Designing a minibinder for zebrafish Methyltransferase-like 26 B

The target, Methyltransferase-like 26 B from Danio rerio: MLLSPAAERSQGSLLSVIMEILKDQSHRELFGLELGSGTGQHVVHFAQEMPFVTWLPSDTKEESRNSIRAYIEATKAKTVLEPVHLDASEPWDKWAGLPQNSCDIILAINLLQYTPFSTAEGVFKGSGQILKQNGLLMTYGPYAINGTITPICNEQLDETLRQMNPEWGLPDIDVLRQLAFSNGMRMERMIEMPESNKCLVFRKL

The starting binder, 68 residues long: SDDEILFLYLKMFRQLLSLIAAGDKANGKALYDEIRRRYNALDKDRGGYNTIANLYDLVSAIYKAKFQ

Here is the predicted structure of the unmutated complex.
Amino acid sequence: MLLSPAAERSQGSLLSVIMEILKDQSHRELFGLELGSGTGQHVVHFAQEMPFVTWLPSDTKEESRNSIRAYIEATKAKTVLEPVHLDASEPWDKWAGLPQNSCDIILAINLLQYTPFSTAEGVFKGSGQILKQNGLLMTYGPYAINGTITPICNEQLDETLRQMNPEWGLPDIDVLRQLAFSNGMRMERMIEMPESNKCLVFRKL
Amino acid sequence: SDDEILFLYLKMFRQLLSLIAAGDKANGKALYDEIRRRYNALDKDRGGYNTIANLYDLVSAIYKAKFQ
């Protein structure tokens, strides 16, 4: 079971946002997909606090999937499914066999900043196909807005990420909004989060 | 201040990445060891820790792949 200090600190504020955007649906059983689940700390915590949602965690790394399995076993989470291999940059028909229009919510937490833009393209294209009508995509992390990055710590983070991989960095909200529109989704909310992060909430029309 | 600590780590990470790209094993090792010592002592409740921890894992993997 891998420890992620980052996941421990962000899970409370993320949970509050997810509960708020789903609050009018807590009487239904929902199906959620998490892209890039990492250690599994987020998805297991969300499942414990929102028992009306069944989560499918996913990650490209076997080590991450092993950690998710360990978290499921340790917490006895019944609404977290067996983690699957999923590379969000691939076409949606390679998204673990998920049917079109099958998910109520898709999460991408700290994914888009540490991957090439082709992953962002895949996330929005795949979400546009996999989400139910009126389903939600939520992305979380730091962002640029119309070519500007604030505060300076986020600007320095962007530089550091680009030095690690020139295709990585803080995605631009204006670019993501357009990508969402091209895939049948509208950006519905932009929520300020601690440590100069944001949740972006997109709805499938 | 939490912003000053985050700046220090971001600067050290970029410096280390530059040393790795230059193939400077001696200065790279010295800086990596210093970053590791500081990181192991870093208060996990400090603001900016999440960013530092994520980047430390990535930079450590790059260092090990290139120099070890």
């Amino acid at each position: 079971m891998l420890l992620s200090p980052a996941a421990e600190r962000s899970q409370g504020s993320l949970l509050s946002v997810i509960m708020e955007i789903l609050k009018d649906q807590s009487h239904r059983e929902l199906f959620g997909l998490e892209l890039g689940s990492g250690t599994g700390q987020h998805v297991v915590h969300f499942a414990q606090e929102m028992p009306f949602v069944t989560w499918l965690p996913s990650d490209t790394k076997e080590e991450s999937r092993n950690s998710i399995r360990a978290y499921i076993e340790a917490t006895k989470a019944k609404t977290v499914l067996e983690p699957v291999h999923l590379d969000a940059s691939e076409p949606w028909d390679k998204w673990a066999g998920l049917p079109q229009n099958s998910c109520d919510i898709i999460l991408a937490i700290n994914l888009l900043q540490y991957t090439p833009f082709s992953t962002a393209e895949g996330v929005f294209k795949g979400s546009g196909q996999i989400l139910k009508q009126n389903g939600l995509l939520m992305t979380y992390g730091p962002y640029a807005i119309n070519g500007t990055i604030t505060p300076i710590c986020n600007e320095q983070l962007d530089e550091t990420l680009r030095q690690m991989n020139p295709e990585w960095g803080l995605p631009d909200i204006d670019v993501l909004r357009q990508l969402a529109f091209s895939n049948g989704m509208r950006m519905e909310r932009m929520i300020e989060m601690p440590e100069s992060n944001k949740c972006l909430v997109f709805r499938k029309l | 201040s939490d912003d000053e600590i985050l700046f220090l780590y971001l600067k050290m990470f970029r410096q280390l990445l530059s040393l790795i790209a230059a193939g400077d094993k001696a200065n790279g090792k010295a800086l990596y060891d210093e970053i590791r010592r500081r990181y192991n002592a870093l208060d996990k409740d400090r603001g900016g820790y999440n960013t530092i921890a994520n980047l430390y894992d990535l930079v450590s993997a790059i260092y090990k792949a290139k120099f070890q």

The site centers on a helical stretch of the target from Ile152 to Met164, where nonpolar side chains mingle with polar ones. Target loops add Ala6, Arg9, Tyr114, Trp168 and Glu195. The binder faces them with its first helix, its third helix and the loop leading into the third. All structures and outcomes here are computed, not measured.

Each trial mutates the baseline, the best design so far. Mutated residues are always the binder's, and the partners they touch are the target's.

What does Phe13→Asn/Leu55→Trp do? Phe13, in the first helix, grazes Thr160, while Leu55, in the third, rests against Leu157 and Met164.

Prediction: The variant is far less likely to bind, by the model, and cannot be placed reliably. Tryptophan may crowd the interface, or losing phenylalanine may loosen the binder's fold.

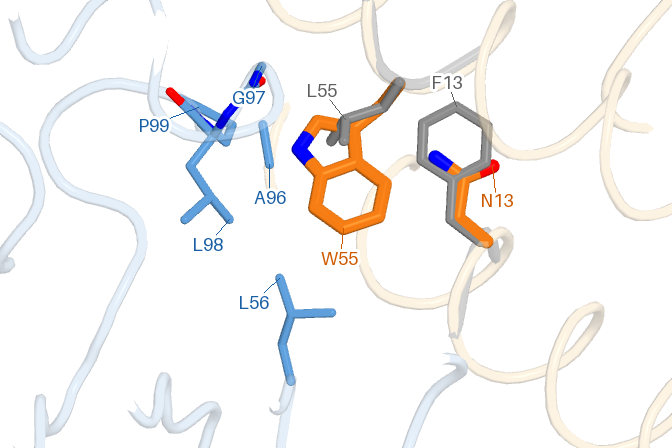
Phe13→Asn/Leu55→Trp, with the old binder overlaid on the new pose, old side chains gray, new ones orange, and target Leu56 and Ala96 to Pro99 blue. In every panel, a dashed line is a polar contact in that particular model; the discussion ignores those that don't recur across predictions.

How does Asn50→Tyr fare, where the third helix's asparagine touches Ala6 and hydrogen bonds to Arg9?

Prediction: Modelled affinity is about the same. Tyrosine meets Ala6 and Ala7 and bonds to Asn110, perhaps an even trade. The baseline stays.

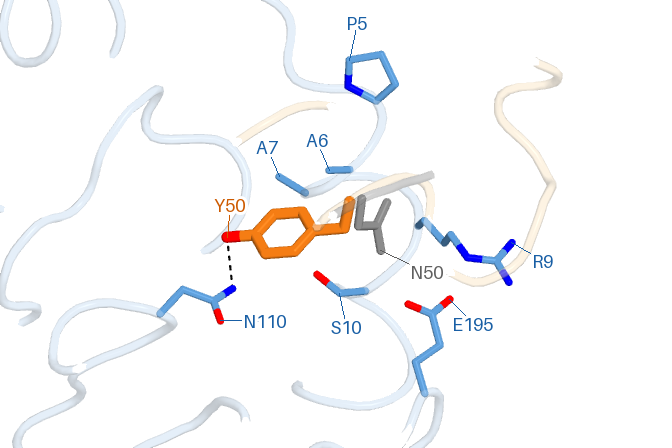
Asn50→Tyr among target Ala6, Ala7, Arg9 and Asn110.

What about Phe13→His/Gly48→Arg? Phe13 only brushes Thr160, as the loop's Gly48 does Glu195.

Prediction: The pair is predicted to impair binding. His13 remains marginal, and Arg48 hydrogen bonds to Asn154 and the Glu195 backbone, but binder Leu55 and Val59 leave Met164. That lost packing may outweigh the new bonds.

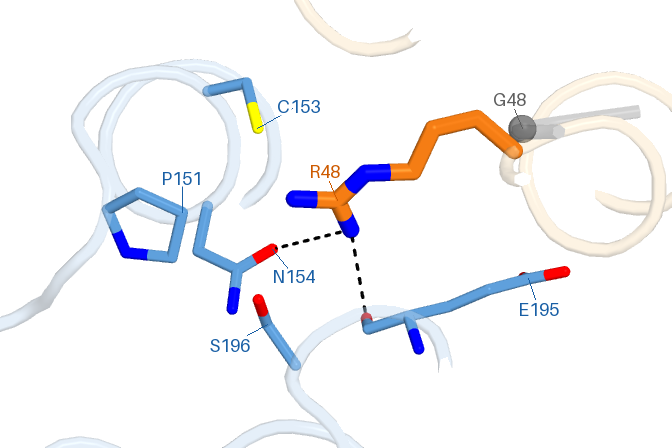
Gly48→Arg near target Asn154 and Glu195.

Near the binder's N terminus, Asp3 lies against Cys153. What follows from Asp3→Phe?

Prediction: Predicted affinity decreases. The ring still meets Cys153, but binder Arg14 loses its bonds to Gln156 and its contact with Glu159, so the cost may be indirect.

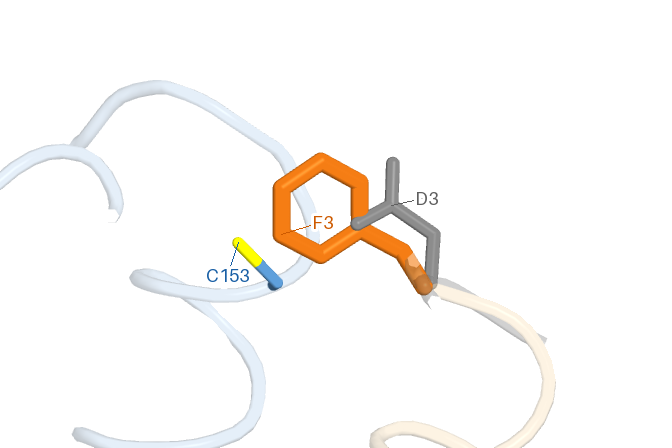
Asp3→Phe beside target Cys153.

Arg14, in the first helix, hydrogen bonds to Gln156, Thr160 and Gln163 and lies along Glu159. What happens with Arg14→Asn?

Prediction: This variant is predicted to bind more weakly. Asparagine holds Thr160 and Gln163 but seems too short to reach Gln156 and Glu159 as well.

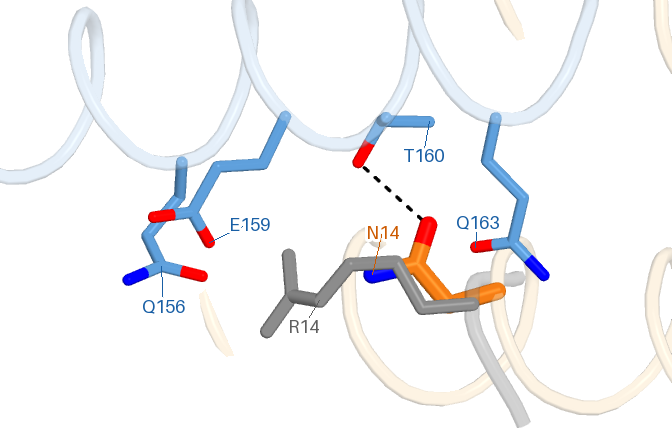
Arg14→Asn with target Gln156, Glu159, Thr160 and Gln163.

What comes of Ser18→Thr/Asp45→Arg? Ser18, in the first helix, hydrogen bonds to Gln163, and the loop's Asp45 skims Arg9.

Prediction: Predicted affinity increases, and both mutations enter the baseline. Thr18 keeps its bond, while the Arg45 backbone bonds to Arg9. That link may help, though neither mutation is tested alone.

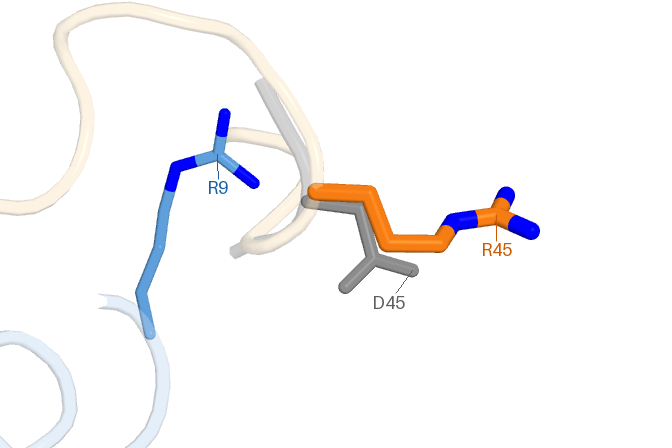
Asp45→Arg beside target Arg9.

How does Arg14→Asn play out on this baseline, where arginine still spans Gln156, Glu159, Thr160 and Gln163?

Prediction: It is again predicted to impair binding. Asn14 now contacts only Gln163, further suggesting that reach matters here.

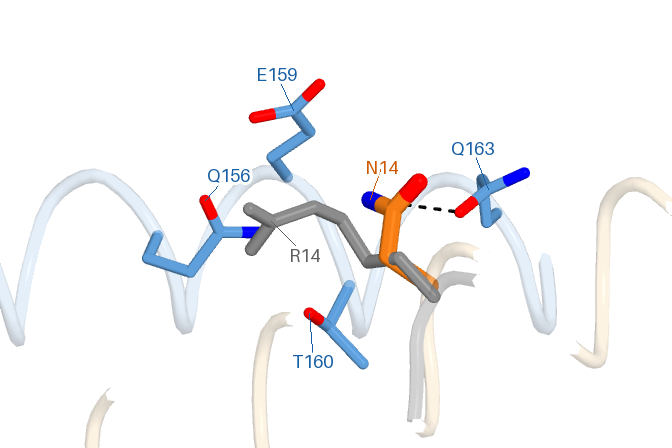
Arg14→Asn facing target Gln156, Glu159, Thr160 and Gln163.

The loop's Gly47 makes only glancing contact with Arg9 and Glu195. What does Gly47→Tyr bring?

Prediction: The design is predicted to bind far more tightly and becomes the baseline. Tyrosine settles against Glu195, probably covering surface that glycine leaves open.

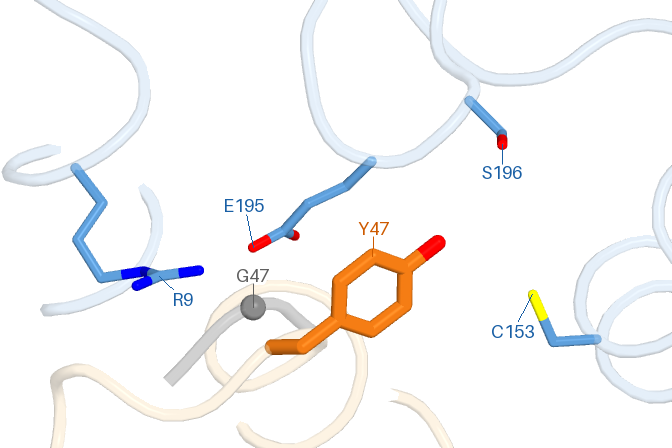
Gly47→Tyr among target Arg9, Cys153, Glu195 and Ser196.

Leu58, in the third helix, nestles among Tyr114, Met164 and Trp168. What is the effect of Leu58→Tyr?

Prediction: Binding is less likely, by the model. Tyrosine keeps both aromatic neighbors but loses Met164, suggesting that leucine's compact, branched shape fits better.

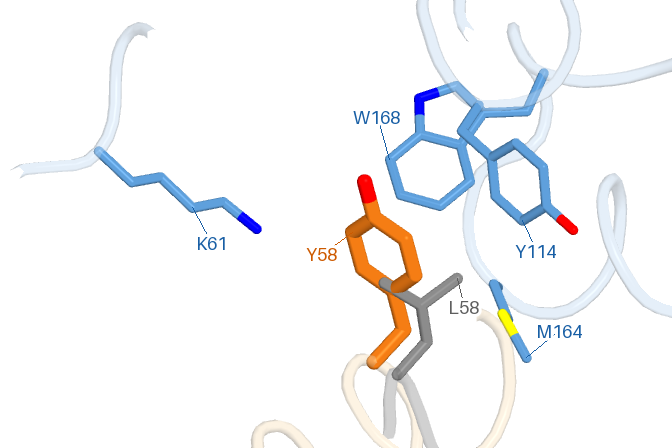
Leu58→Tyr with target Tyr114, Met164 and Trp168.

Asn50 now touches Ala6 and Arg9 and bonds to the Ala6 backbone. Where does Asn50→Asp lead?

Prediction: Predicted affinity increases slightly, and Asp50 is carried forward. Only packing against Ala6 remains, so the contacts do not explain the gain. Attraction to the nearby positive Arg9 is one possibility.

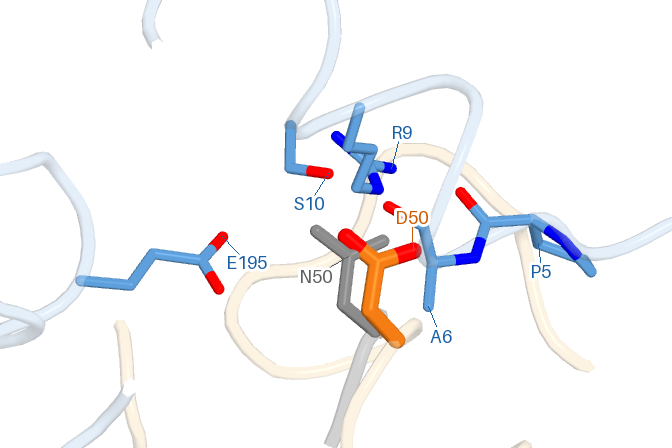
Asn50→Asp near target Ala6 and Arg9.

What about Leu6→Phe, where the first helix leans on Cys153?

Prediction: Computed binding hardly moves, and Leu6 stays. The larger side chain finds the same partner, Cys153.

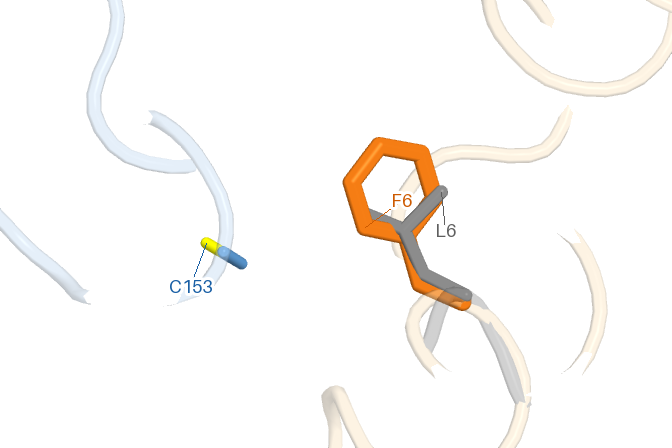
Leu6→Phe beside target Cys153.

How does Phe7→Leu/Lys44→Pro fare? Phe7, in the first helix, covers Ile152, Cys153 and Gln156, while the loop's Lys44 just reaches Arg9.

Prediction: The pair is predicted to improve binding slightly and joins the baseline. Leu7 keeps the same partners, and Pro44 has no lasting target contact. Leucine may fit more neatly, or proline may stiffen the loop.

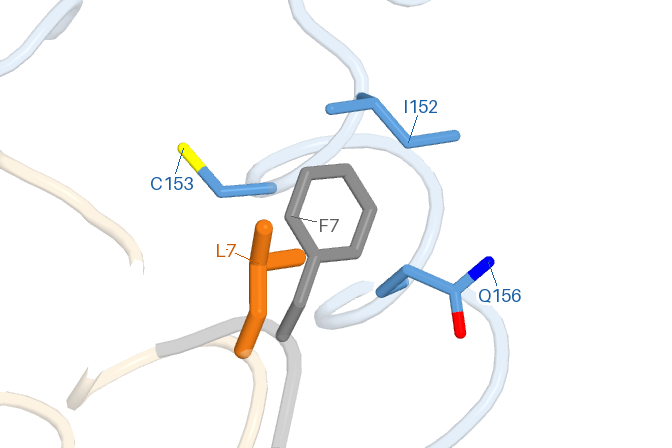
Phe7→Leu against target Ile152, Cys153 and Gln156.

Thr18 hydrogen bonds to Gln163. What happens with Thr18→Gln?

Prediction: Expected affinity is essentially unchanged, so Thr18 remains. Glutamine loses the bond, but binder Tyr49 and Asp50 gain contact with Arg9, which may compensate.

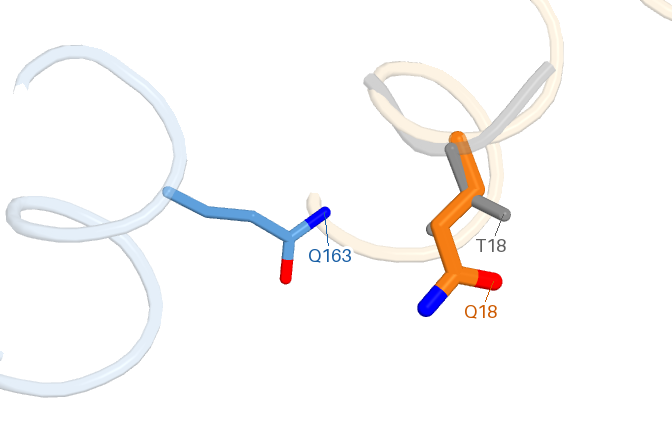
Thr18→Gln beside target Gln163.

What does Tyr47→Ala do, given that the ring rests on Glu195?

Prediction: The variant is predicted to bind more weakly. Alanine still touches Glu195, but binder Gly48 loses its backbone bond to that residue. A ring probably covers more surface and helps position the loop.

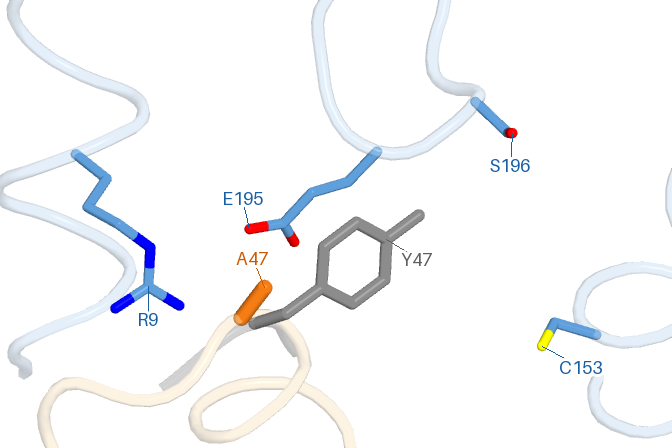
Tyr47→Ala near target Cys153 and Glu195.

And Tyr47→Trp/Gly48→His? Both original residues engage Glu195, tyrosine by packing and glycine through its backbone.

Prediction: The design is about as likely to bind, by the model, and the baseline holds. Trp47 meets Pro194 and Glu195, and His48 preserves the backbone bond. Another aromatic residue apparently serves at 47, at least in this pairing.

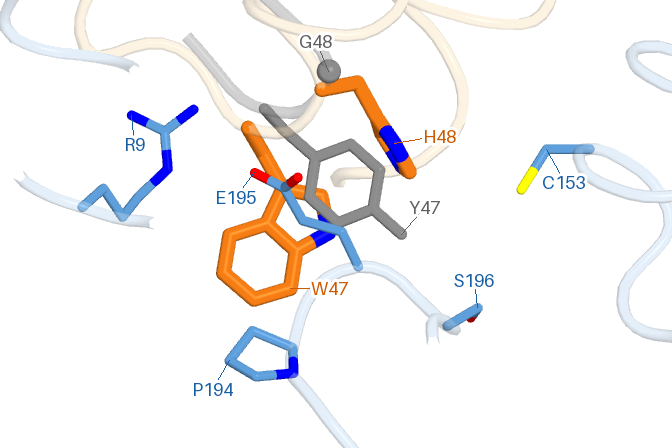
Tyr47→Trp/Gly48→His with target Pro194 and Glu195.

What follows from Thr18→His, which puts a ring where threonine bonds to Gln163?

Prediction: Predicted affinity decreases. Histidine scarcely reaches Gln163, and binder Arg14 loses a salt bridge to Glu159. Since glutamine gives up the Gln163 bond at no evident cost, the disturbance at Arg14 may matter more.

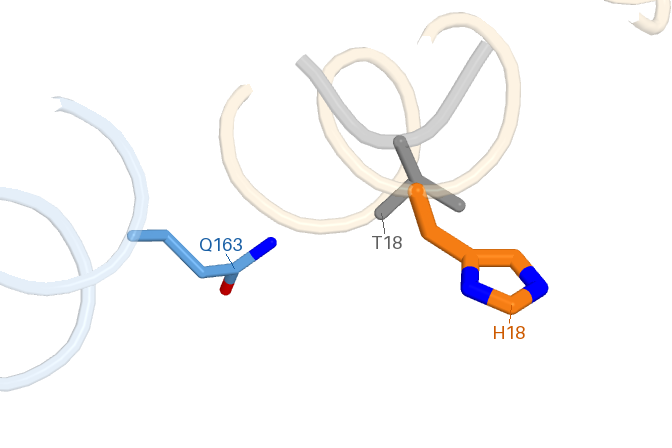
Thr18→His beside target Gln163.

In the first helix, Leu10 contacts Gln156, Leu157 and Thr160, and Leu17 contacts Gln163 and Met164. How does Leu10→Met/Leu17→Phe turn out?

Prediction: Together they are predicted to impair binding. Met10 trades Thr160 for Cys153, Phe17 keeps its partners, and binder Arg14 loses links to the Gln156 backbone and Glu159. Either mutation could be shifting the helix.

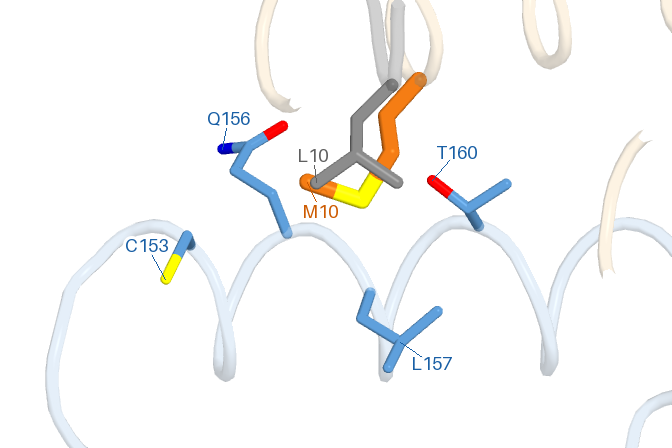
Leu10→Met among target Cys153, Gln156, Leu157 and Thr160.

What about Leu6→Met/Tyr47→Asp, where leucine meets Cys153 and tyrosine meets Glu195?

Prediction: This design is predicted to bind more weakly. Met6 retains Cys153, while Asp47 places a negative charge close to Glu195. Repulsion and the missing ring are plausible causes, although methionine may contribute.

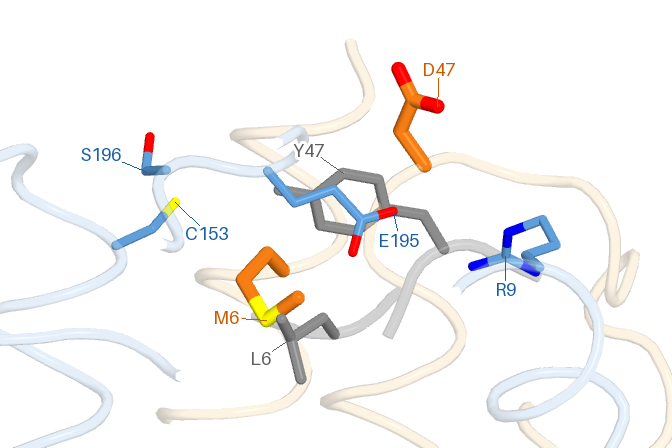
Leu6→Met/Tyr47→Asp near target Cys153 and Glu195.

The loop's Arg46 sits at the fringe of Arg9 and Glu195. What comes of Arg46→Ser?

Prediction: Modelled affinity stays roughly level, and Arg46 is retained. Serine is just as peripheral, which suggests that this side chain contributes little.

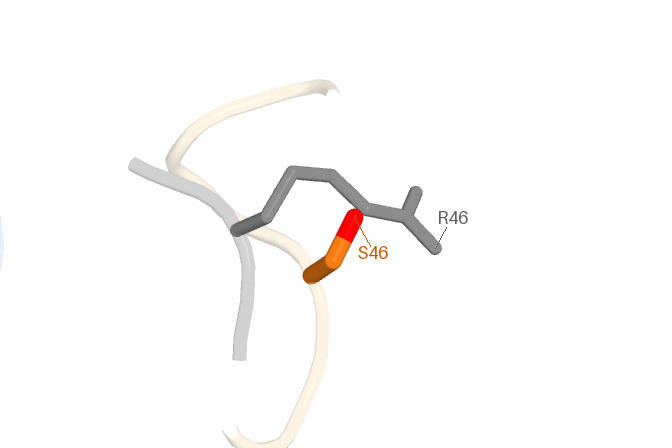
Arg46→Ser, with no target residue near enough to draw.

The best design overall carries Phe7→Leu/Ser18→Thr/Lys44→Pro/Asp45→Arg/Gly47→Tyr/Asn50→Asp. It is predicted to bind far more tightly than the starting binder, and its interface is modelled with confidence.

Its sequence: SDDEILLLYLKMFRQLLTLIAAGDKANGKALYDEIRRRYNALDPRRYGYDTIANLYDLVSAIYKAKFQ

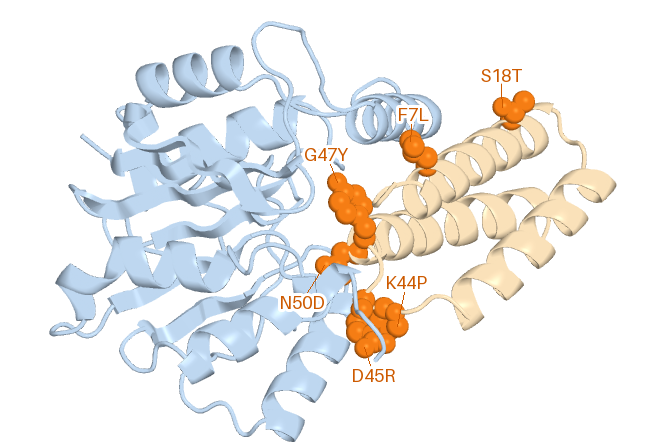
The whole final complex, with the target pale blue, the binder pale orange and side chains that differ from the start as orange spheres.

Against this target, the predictions favor an aromatic residue at binder position 47, lying against Glu195 while the backbone of residue 48 bonds to it. Tyrosine there gives the largest predicted gain. They also favor a long, positive Arg14, which spans target Gln156 to Gln163 and pairs with Glu159.

Around these anchors, the favored design keeps leucines at binder positions 10, 17, 55 and 58, covering the patch formed by target Leu157, Met164, Tyr114 and Trp168. Threonine at 18 suits Gln163, and aspartate at 50 is slightly preferred to asparagine. Binder position 6 accepts leucine or phenylalanine, and 46 accepts arginine or serine.

The predictions argue against glycine or alanine at binder position 47, and probably an acid there too. They also disfavor asparagine at 14, phenylalanine at 3, histidine at 18 and tyrosine at 58. The paired mutations at 13 and 48, at 10 and 17, and above all at 13 and 55 are predicted to be costly, though the blame within each pair remains open.